Nanobody design review: an Autographiviridae glutaredoxin domain-containing protein

Target, a glutaredoxin domain-containing protein from unclassified Autographiviridae: MNVFTVITSDSCGWCHKAMDLLKDAGLDYRIIPIGNKPWLKTTLSMADISTVPQVFRPDGELIGGYEQLRVYLGRH

Starting nanobody, numbered sequentially along the chain: QVQLQESGGGLVQAGGSLRLSCAASGSTSDIIVMGWYRQAPGKQREFVAISLLGYTHSAGSVKGRFTISRDNAKNTVYLQMNSLEPEDTAVYYCNVANWAGQYWGQGTQVTVSA

Predicted structure:
């Protein structure tokens, strides 16, 4: 079963919308909350990623945030 | 409980190439981040390149010359270093992160002579 990965934060409306897109498409996903994980926040900053959500394909390729996911799912 | 072993460092002339390797062992099933940092004498440790899942990003100072890759079957991350310059001389550190925390290697010396 293919599992998407969603990097999230607390109180993130767009993260919920992204998860809803995956759920409505029948796709399994896991979440990685940035919460109190300084290493993950630092990692995103080093990669020039400043927003959540960030959605990854099961093969690890980055799709992007909510809008990028919506476009991705529309093509597939 | 992740152990890291770097290799591939050494002495090389300017313009040359080296490939660094970092093999992770132990509790490796949920590694999210693998990356490379470096520290030159008298300077702060600086970011070189990172692999966040399959997404990669390199520091501007090495972009185009250094390429990060990983072999998930071997839990190993590589740094292919081309067109080396004396300013690349540093100890290179492997960094790995999973859900439990971050882990650092002991470092491998890269020395680039003019």
């Amino acid at each position: 079963m293919n599992v998407f990965t969603v990097i999230t934060s607390d109180s993130c409306g767009w993260c919920h919308k992204a998860m809803d897109l995956l759920k409505d498409a029948g796709l399994d996903y896991r979440i990685i909350p940035i919460g109190n994980k300084p290493w993950l926040k630092t990692t995103l900053s080093m990669a020039d990623i400043s927003t959540v959500p960030q959605v990854f394909r099961p093969d690890g390729e980055l799709i992007g945030g909510y809008e990028q996911l919506r476009v991705y799912l529309g093509r597939h | 409980q992740v152990q890291l072993q770097e290799s591939g460092g050494g002495l090389v002339q300017a313009g040359g190439s080296l490939r660094l390797s970092c093999a992770a062992s132990g509790s490796t099933s949920d590694i999210i981040v693998m990356g490379w940092y470096r520290q030159a004498p008298g300077k702060q440790r600086e970011f070189v390149a990172i692999s966040l899942l399959g997404y990669t990003h390199s520091a501007g100072s090495v972009k185009g010359r250094f390429t990060i890759s990983r072999d998930n079957a071997k839990n190993t991350v590589y740094l292919q270093m081309n067109s080396l310059e004396p300013e690349d001389t540093a100890v290179y550190y492997c960094n790995v992160a999973n859900w439990a925390g971050q882990y650092w290697g002991q470092g491998t010396q890269v020395t680039v002579s003019a």

All structures and outcomes here are computed predictions, and none has been confirmed by experiment.

1. Ile32Phe+Gly54Ala+Gln102Pro is predicted to improve binding and becomes the incumbent. In CDR1, Phe32 keeps the contact with target Ile32 and adds Leu40. In CDR2, Ala54 retains the backbone hydrogen bond to target Gly60 and now packs against Gly60 and Glu61. CDR3's Pro102 rests on target Trp39, as glutamine did. The added packing may outweigh a hydrogen bond lost between binder His57 and target Met46, but no single mutation can be credited.

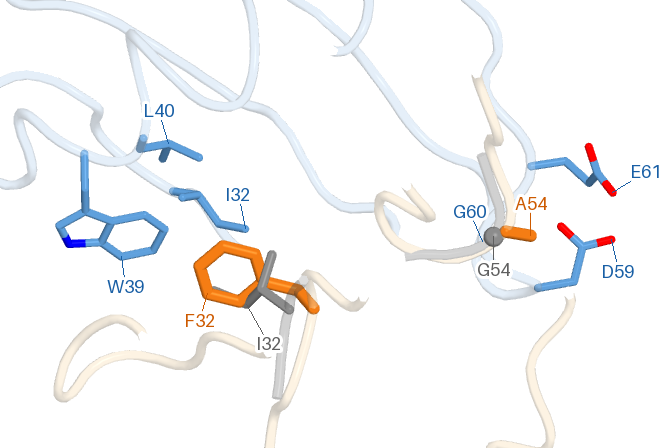
Ile32Phe and Gly54Ala (old side chains gray, new orange) near target Ile32, Leu40, Gly60 and Glu61 (blue). Here and below, any dashes link polar atoms that lie close in one sampled model; some don't hold up in repeat predictions, and the text doesn't count them.

2. Val33Ile+His57Asn ties with the incumbent in silico and is not kept. CDR1 position 33 touches target Thr43 with either side chain. In CDR2, Asn57 stays against target Ala47 and trades packing on Asp48 for hydrogen bonds to Asp48 and the Met46 backbone, without net benefit for the pair.

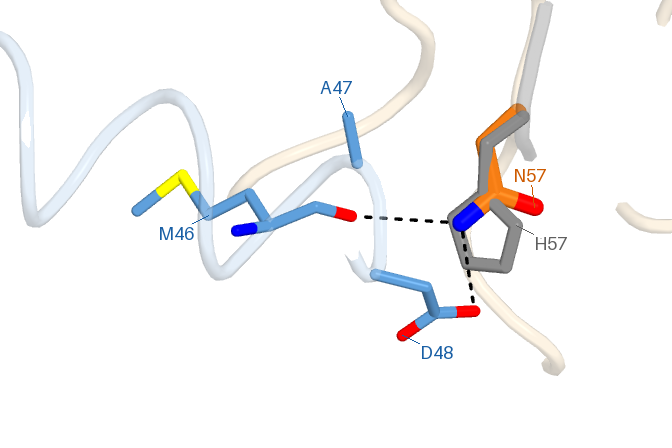
His57Asn beside target Met46, Ala47 and Asp48.

3. Leu53Ile is predicted to impair binding and is dropped. Both isomers at this CDR2 position contact target Thr5, Phe56 and Gly60. Binder Tyr37 gains target Met46, while binder Ala54 loses Glu61. Branching nearer the backbone may fit this loop less comfortably.

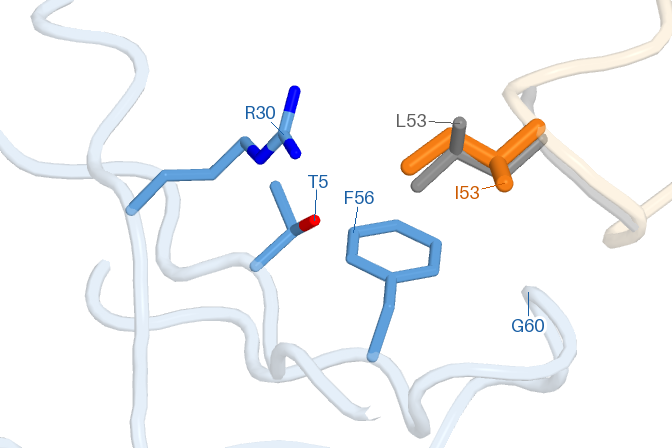
Leu53Ile with target Thr5, Phe56 and Gly60.

4. Tyr55Leu+Gly101Asp+Pro102Lys underperforms in silico, so the incumbent stands. CDR2's Tyr55 hydrogen-bonds to the target's Ala47 backbone and packs against Ala47, Ile49 and Leu62. Leucine, with no side-chain donor, keeps only Ile49. In CDR3, Asp101 still just grazes target Trp39 and Lys102 still lies against it. Position 55 is a plausible cause, though binder Asp30 also loses a salt bridge to target Arg30.

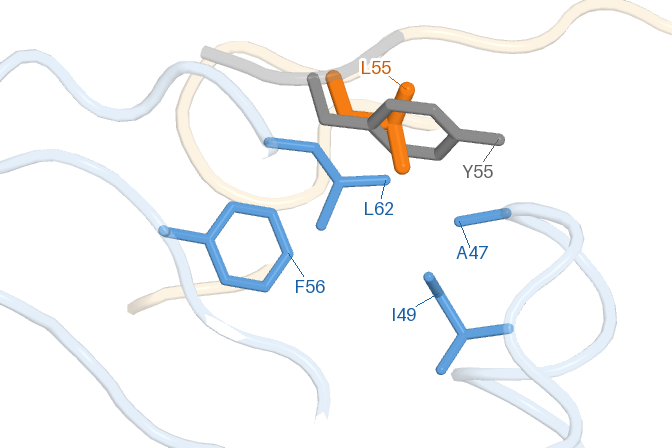
Tyr55Leu with target Ala47, Ile49 and Leu62.

5. Leu52Ile+Tyr55Leu+His57Asp, all in CDR2, is predicted to impair binding and is discarded. Ile52 adds target Leu44 and Ala47 to leucine's Phe56 contact. However, Leu55 again forfeits the Ala47 hydrogen bond, Asp57 brings negative charge near target Asp48, and the binder's Asp30 salt bridge disappears. Repulsion and the missing hydrogen bond may both contribute.

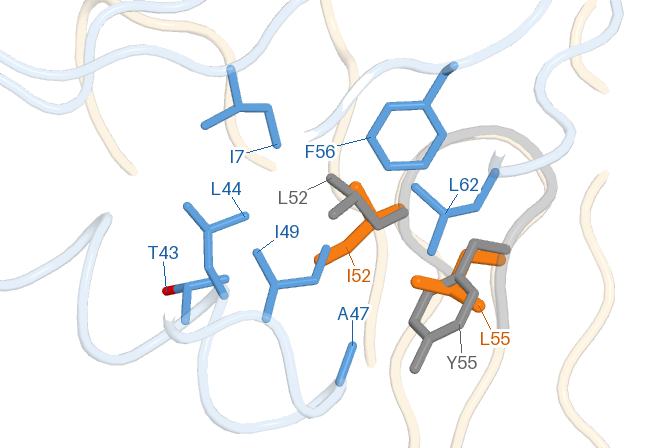
Tyr55Leu and Leu52Ile among target Leu44, Ala47, Ile49 and Phe56.

6. Asp30Ala+Gly101Leu leaves predicted binding about the same, and the incumbent stays. Alanine removes CDR1's salt bridge to target Arg30, while Leu101, like glycine, only brushes target Trp39. The bridge seems dispensable, although new contacts from binder Phe32 to target Ile7 and Phe56 could be compensating.

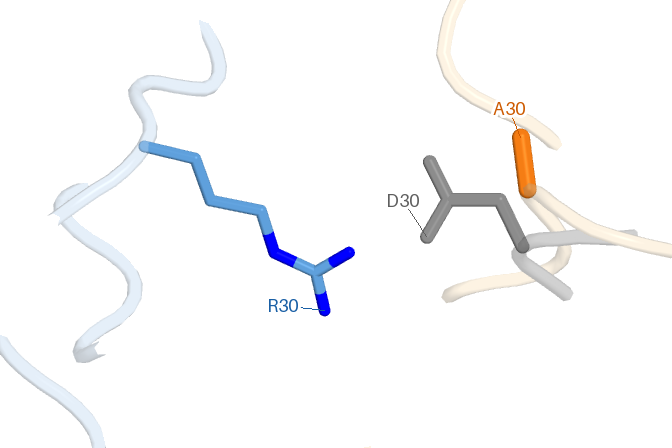
Asp30Ala opposite target Arg30.

7. Leu53Phe+Gly101Glu+Pro102Gln matches the incumbent in silico and is not adopted. Phe53 keeps leucine's partners and also reaches target Ile32. Glu101 remains peripheral, Gln102 holds on to target Trp39, and the binder's Asp30 salt bridge is lost. Position 53 appears to have room for a ring.

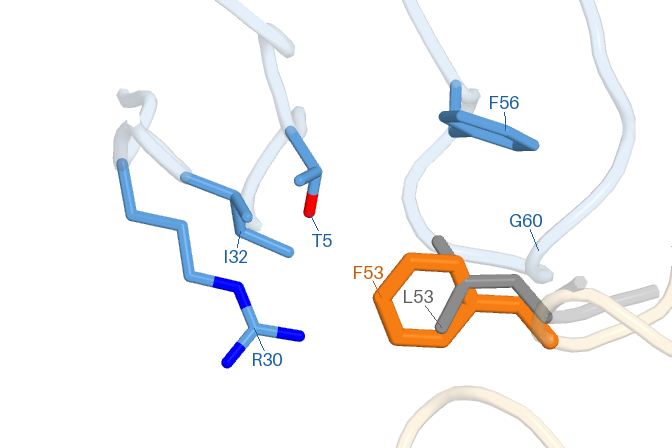
Leu53Phe with target Thr5, Ile32, Phe56 and Gly60.

8. Leu52Gly is predicted to impair binding severely and is rejected. Leucine packs against target Phe56, whereas the glycine variant cannot be placed reliably on the target, so its contacts are unknown. Removing the side chain probably costs a hydrophobic anchor and may loosen CDR2.

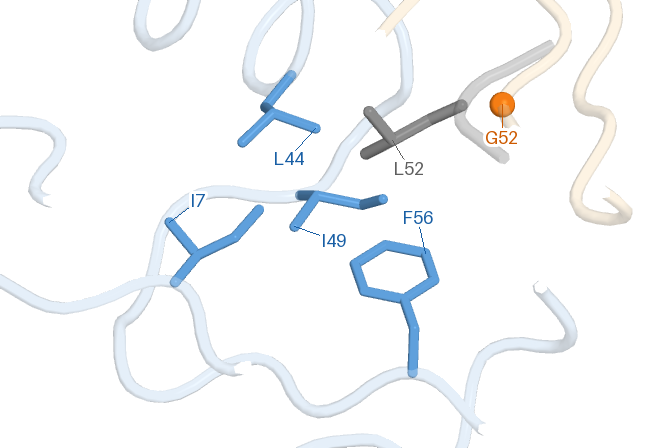
Leu52Gly with target Ile7, Leu44, Ile49 and Phe56.

9. Leu52Val+His57Asn makes no clear difference in silico, leaving the incumbent in place. Val52 retains target Phe56 and adds Leu44 and Ile49, suggesting that a small aliphatic side chain suffices. Asn57 gains a hydrogen bond to the target's Met46 backbone, but binder Tyr55 loses its bond to Ala47, and the changes may cancel.

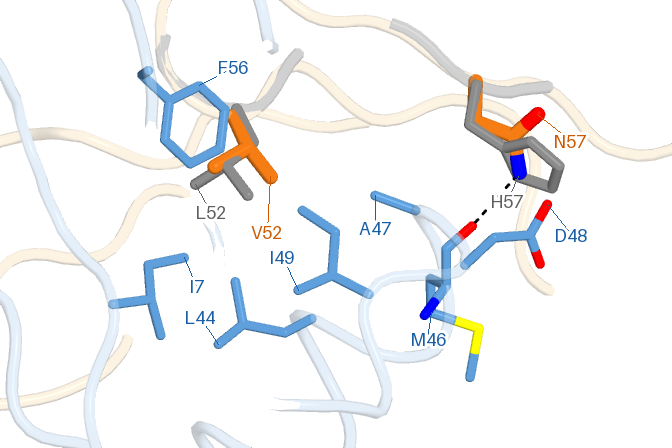
Leu52Val and His57Asn near target Leu44, Met46, Ile49 and Phe56.

10. Pro102Gly underperforms in silico and is set aside. Proline's ring lies against target Trp39, while glycine makes no lasting contact. Binder Tyr55 also stops packing against target Ala47. The likely cost is leaving the tryptophan less covered, perhaps with a more flexible CDR3.

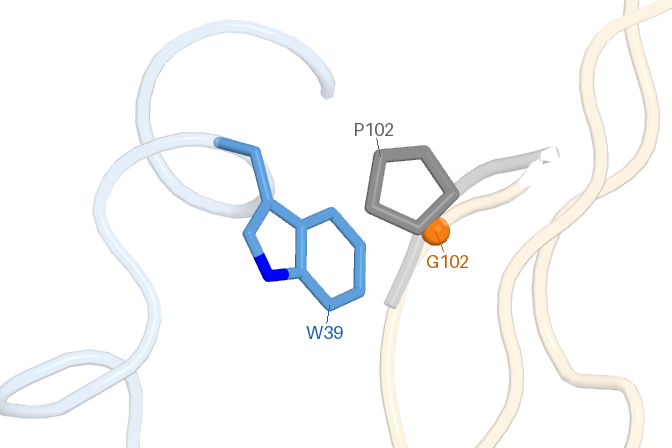
Pro102Gly beside target Trp39.

11. Tyr55His+His57Asn outperforms the incumbent in silico and replaces it. His55 gives up target Ile49 but keeps Ala47, Leu62 and the Ala47 hydrogen bond. Asn57 leaves target Asp48 and bonds to the Met46 backbone. Binder Ile50 and Leu52 gain target Met46 and Ala47, respectively. Holding both adjacent backbone sites on this helix, unlike round 9, may explain the gain, though neither mutation is tested alone.

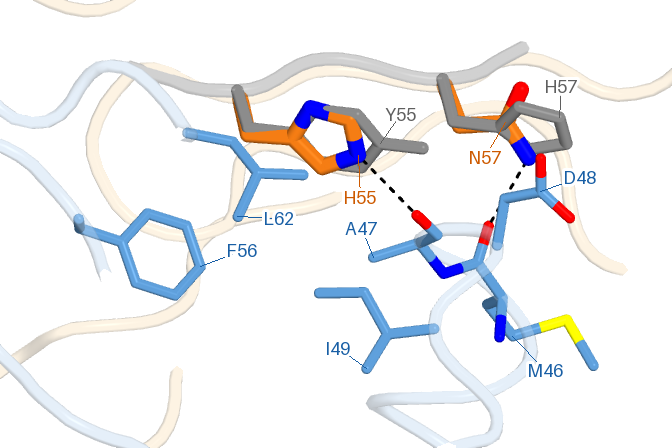
Tyr55His and His57Asn with target Met46, Ala47, Asp48 and Leu62.

12. Ala54Asn+Asn57Asp underperforms by a wide margin in silico and is dropped. Asn54 adds a hydrogen bond to the target's Asp59 backbone and keeps Gly60, but loses Glu61. Asp57 cannot donate asparagine's hydrogen bond to target Met46 and sits close to Asp48. As in round 5, charge repulsion is a reasonable suspect, but the larger residue at 54 may share responsibility.

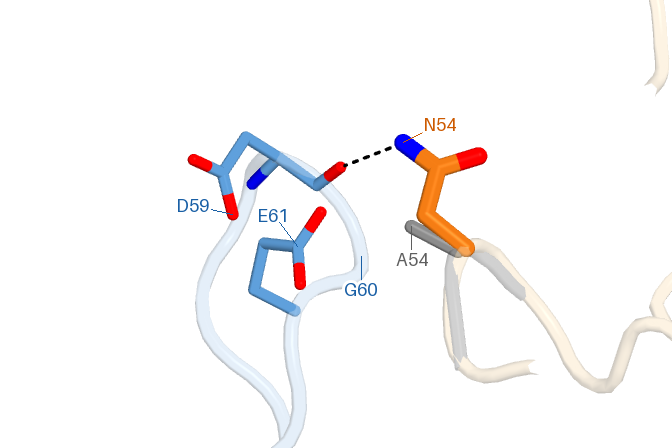
Ala54Asn against target Asp59, Gly60 and Glu61.

13. Phe32Ile+Leu52Ile+Asn57His is predicted to impair binding, so the incumbent holds. Binder Ile32 no longer reaches target Leu40, and Ile52 exchanges target Ala47 for Thr43 and Leu44. His57 preserves the bond to target Met46, yet binder His55 loses its Ala47 bond and Ile50 loses both Met46 and Ala47. The cost may be spread across these sites.

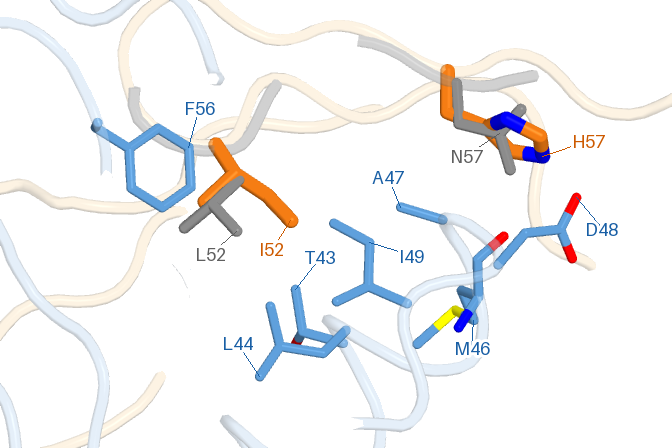
Leu52Ile and Asn57His near target Thr43, Leu44, Met46 and Ala47.

14. Trp99Pro is predicted to improve binding and is carried forward. The bulky CDR3 tryptophan packs against target Pro33. With proline, that contact gives way to a hydrogen bond from the binder's backbone to target Lys37. Proline's rigidity may hold the loop in a shape that suits this surface.

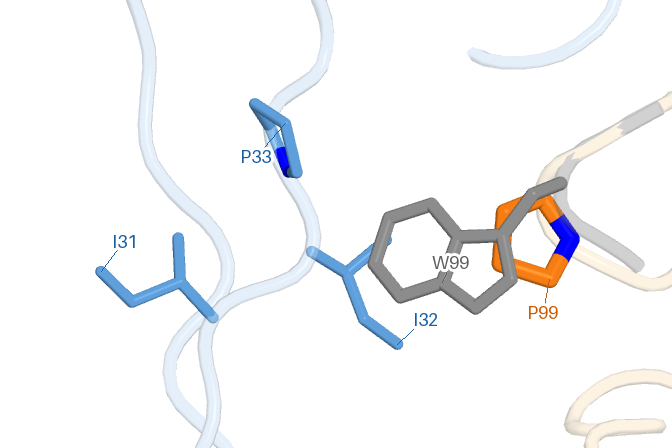
Trp99Pro with target Ile31, Ile32 and Pro33.

15. Leu52Val+Ala100Asn+Gly101Arg outperforms in silico and becomes the incumbent. Val52 keeps target Phe56 and swaps Ala47 for the larger hydrophobic residues Leu44 and Ile49. In CDR3, Asn100 only skims target Lys37 and Trp39, and Arg101 likewise skims Trp39. Binder Pro99 gains target Ile32, while Phe32 loses target Leu40. Valine makes the same contacts in the neutral round 9, so contacts alone do not explain this gain.

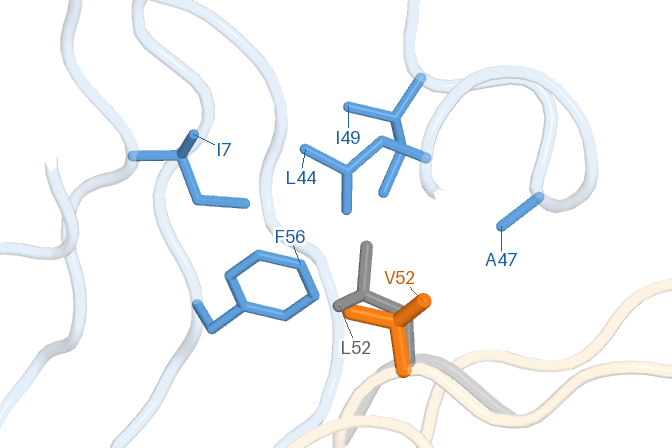
Leu52Val among target Leu44, Ala47, Ile49 and Phe56.

16. Leu53Phe+Asn100Leu+Pro102Gln is about level with the incumbent in silico and is not kept. Phe53 again adds target Ile32, Leu100 stays at the margin, and Gln102 maintains the contact with target Trp39. Binder Pro99 loses its hydrogen bond to target Lys37, possibly offsetting the extra packing.

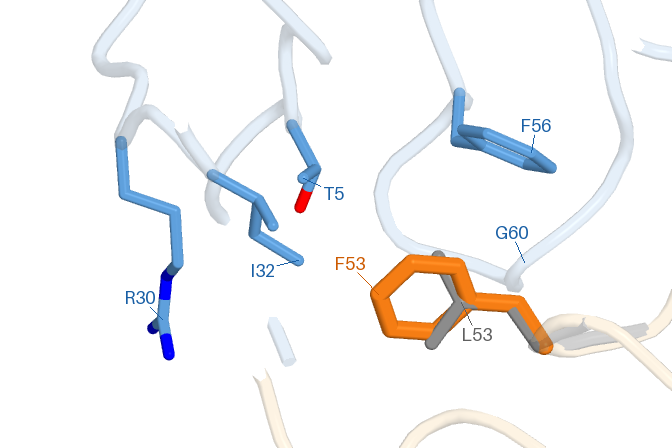
Leu53Phe beside target Thr5, Ile32, Phe56 and Gly60.

The best design comes from round 15 and carries Ile32Phe+Leu52Val+Gly54Ala+Tyr55His+His57Asn+Trp99Pro+Ala100Asn+Gly101Arg+Gln102Pro. It far outperforms the starting nanobody in silico, and its interface is predicted with confidence.

Final sequence: QVQLQESGGGLVQAGGSLRLSCAASGSTSDIFVMGWYRQAPGKQREFVAISVLAHTNSAGSVKGRFTISRDNAKNTVYLQMNSLEPEDTAVYYCNVANPNRPYWGQGTQVTVSA

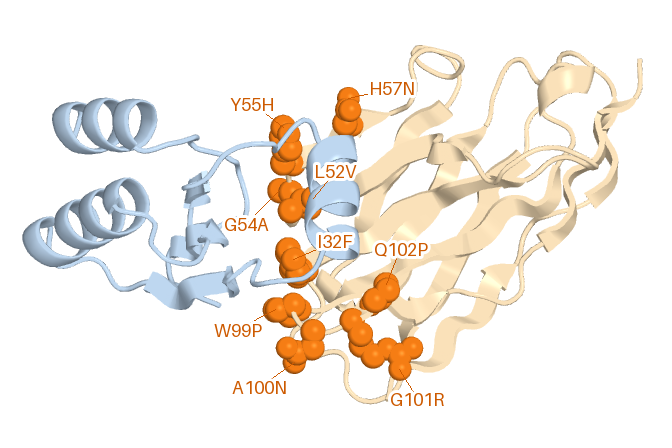
The final complex, with the target pale blue, the binder pale orange and side chains that differ from the start as orange spheres.

The predictions favor a largely hydrophobic interface centered on CDR2. Binder position 52 suits valine or leucine against target Phe56, and 53 suits leucine, with phenylalanine apparently tolerated. A small residue at 54, alanine here, packs on target Gly60 and Glu61 while pairing its backbone with Gly60. Positions 55 and 57 do best with hydrogen-bond donors, histidine and asparagine together, directed at the backbone of target Ala47 and Met46.

Around this core, binder Val33, Phe47 and Ile50 cover the target helix at Thr43, Met46 and Ala47, and binder Phe32 meets target Ile32. In CDR3, the predictions favor proline at 99 and a side chain at 102, proline or glutamine, that joins Ala97 on target Trp39. Positions 100 and 101 make little contact, and the salt bridge to target Arg30 appears optional.

The predictions argue against glycine at binder positions 52 or 102 and isoleucine at 53. On the weaker evidence of combined mutations, they also disfavor isoleucine at 52, leucine at 55, asparagine at 54, and aspartate at 57 next to target Asp48.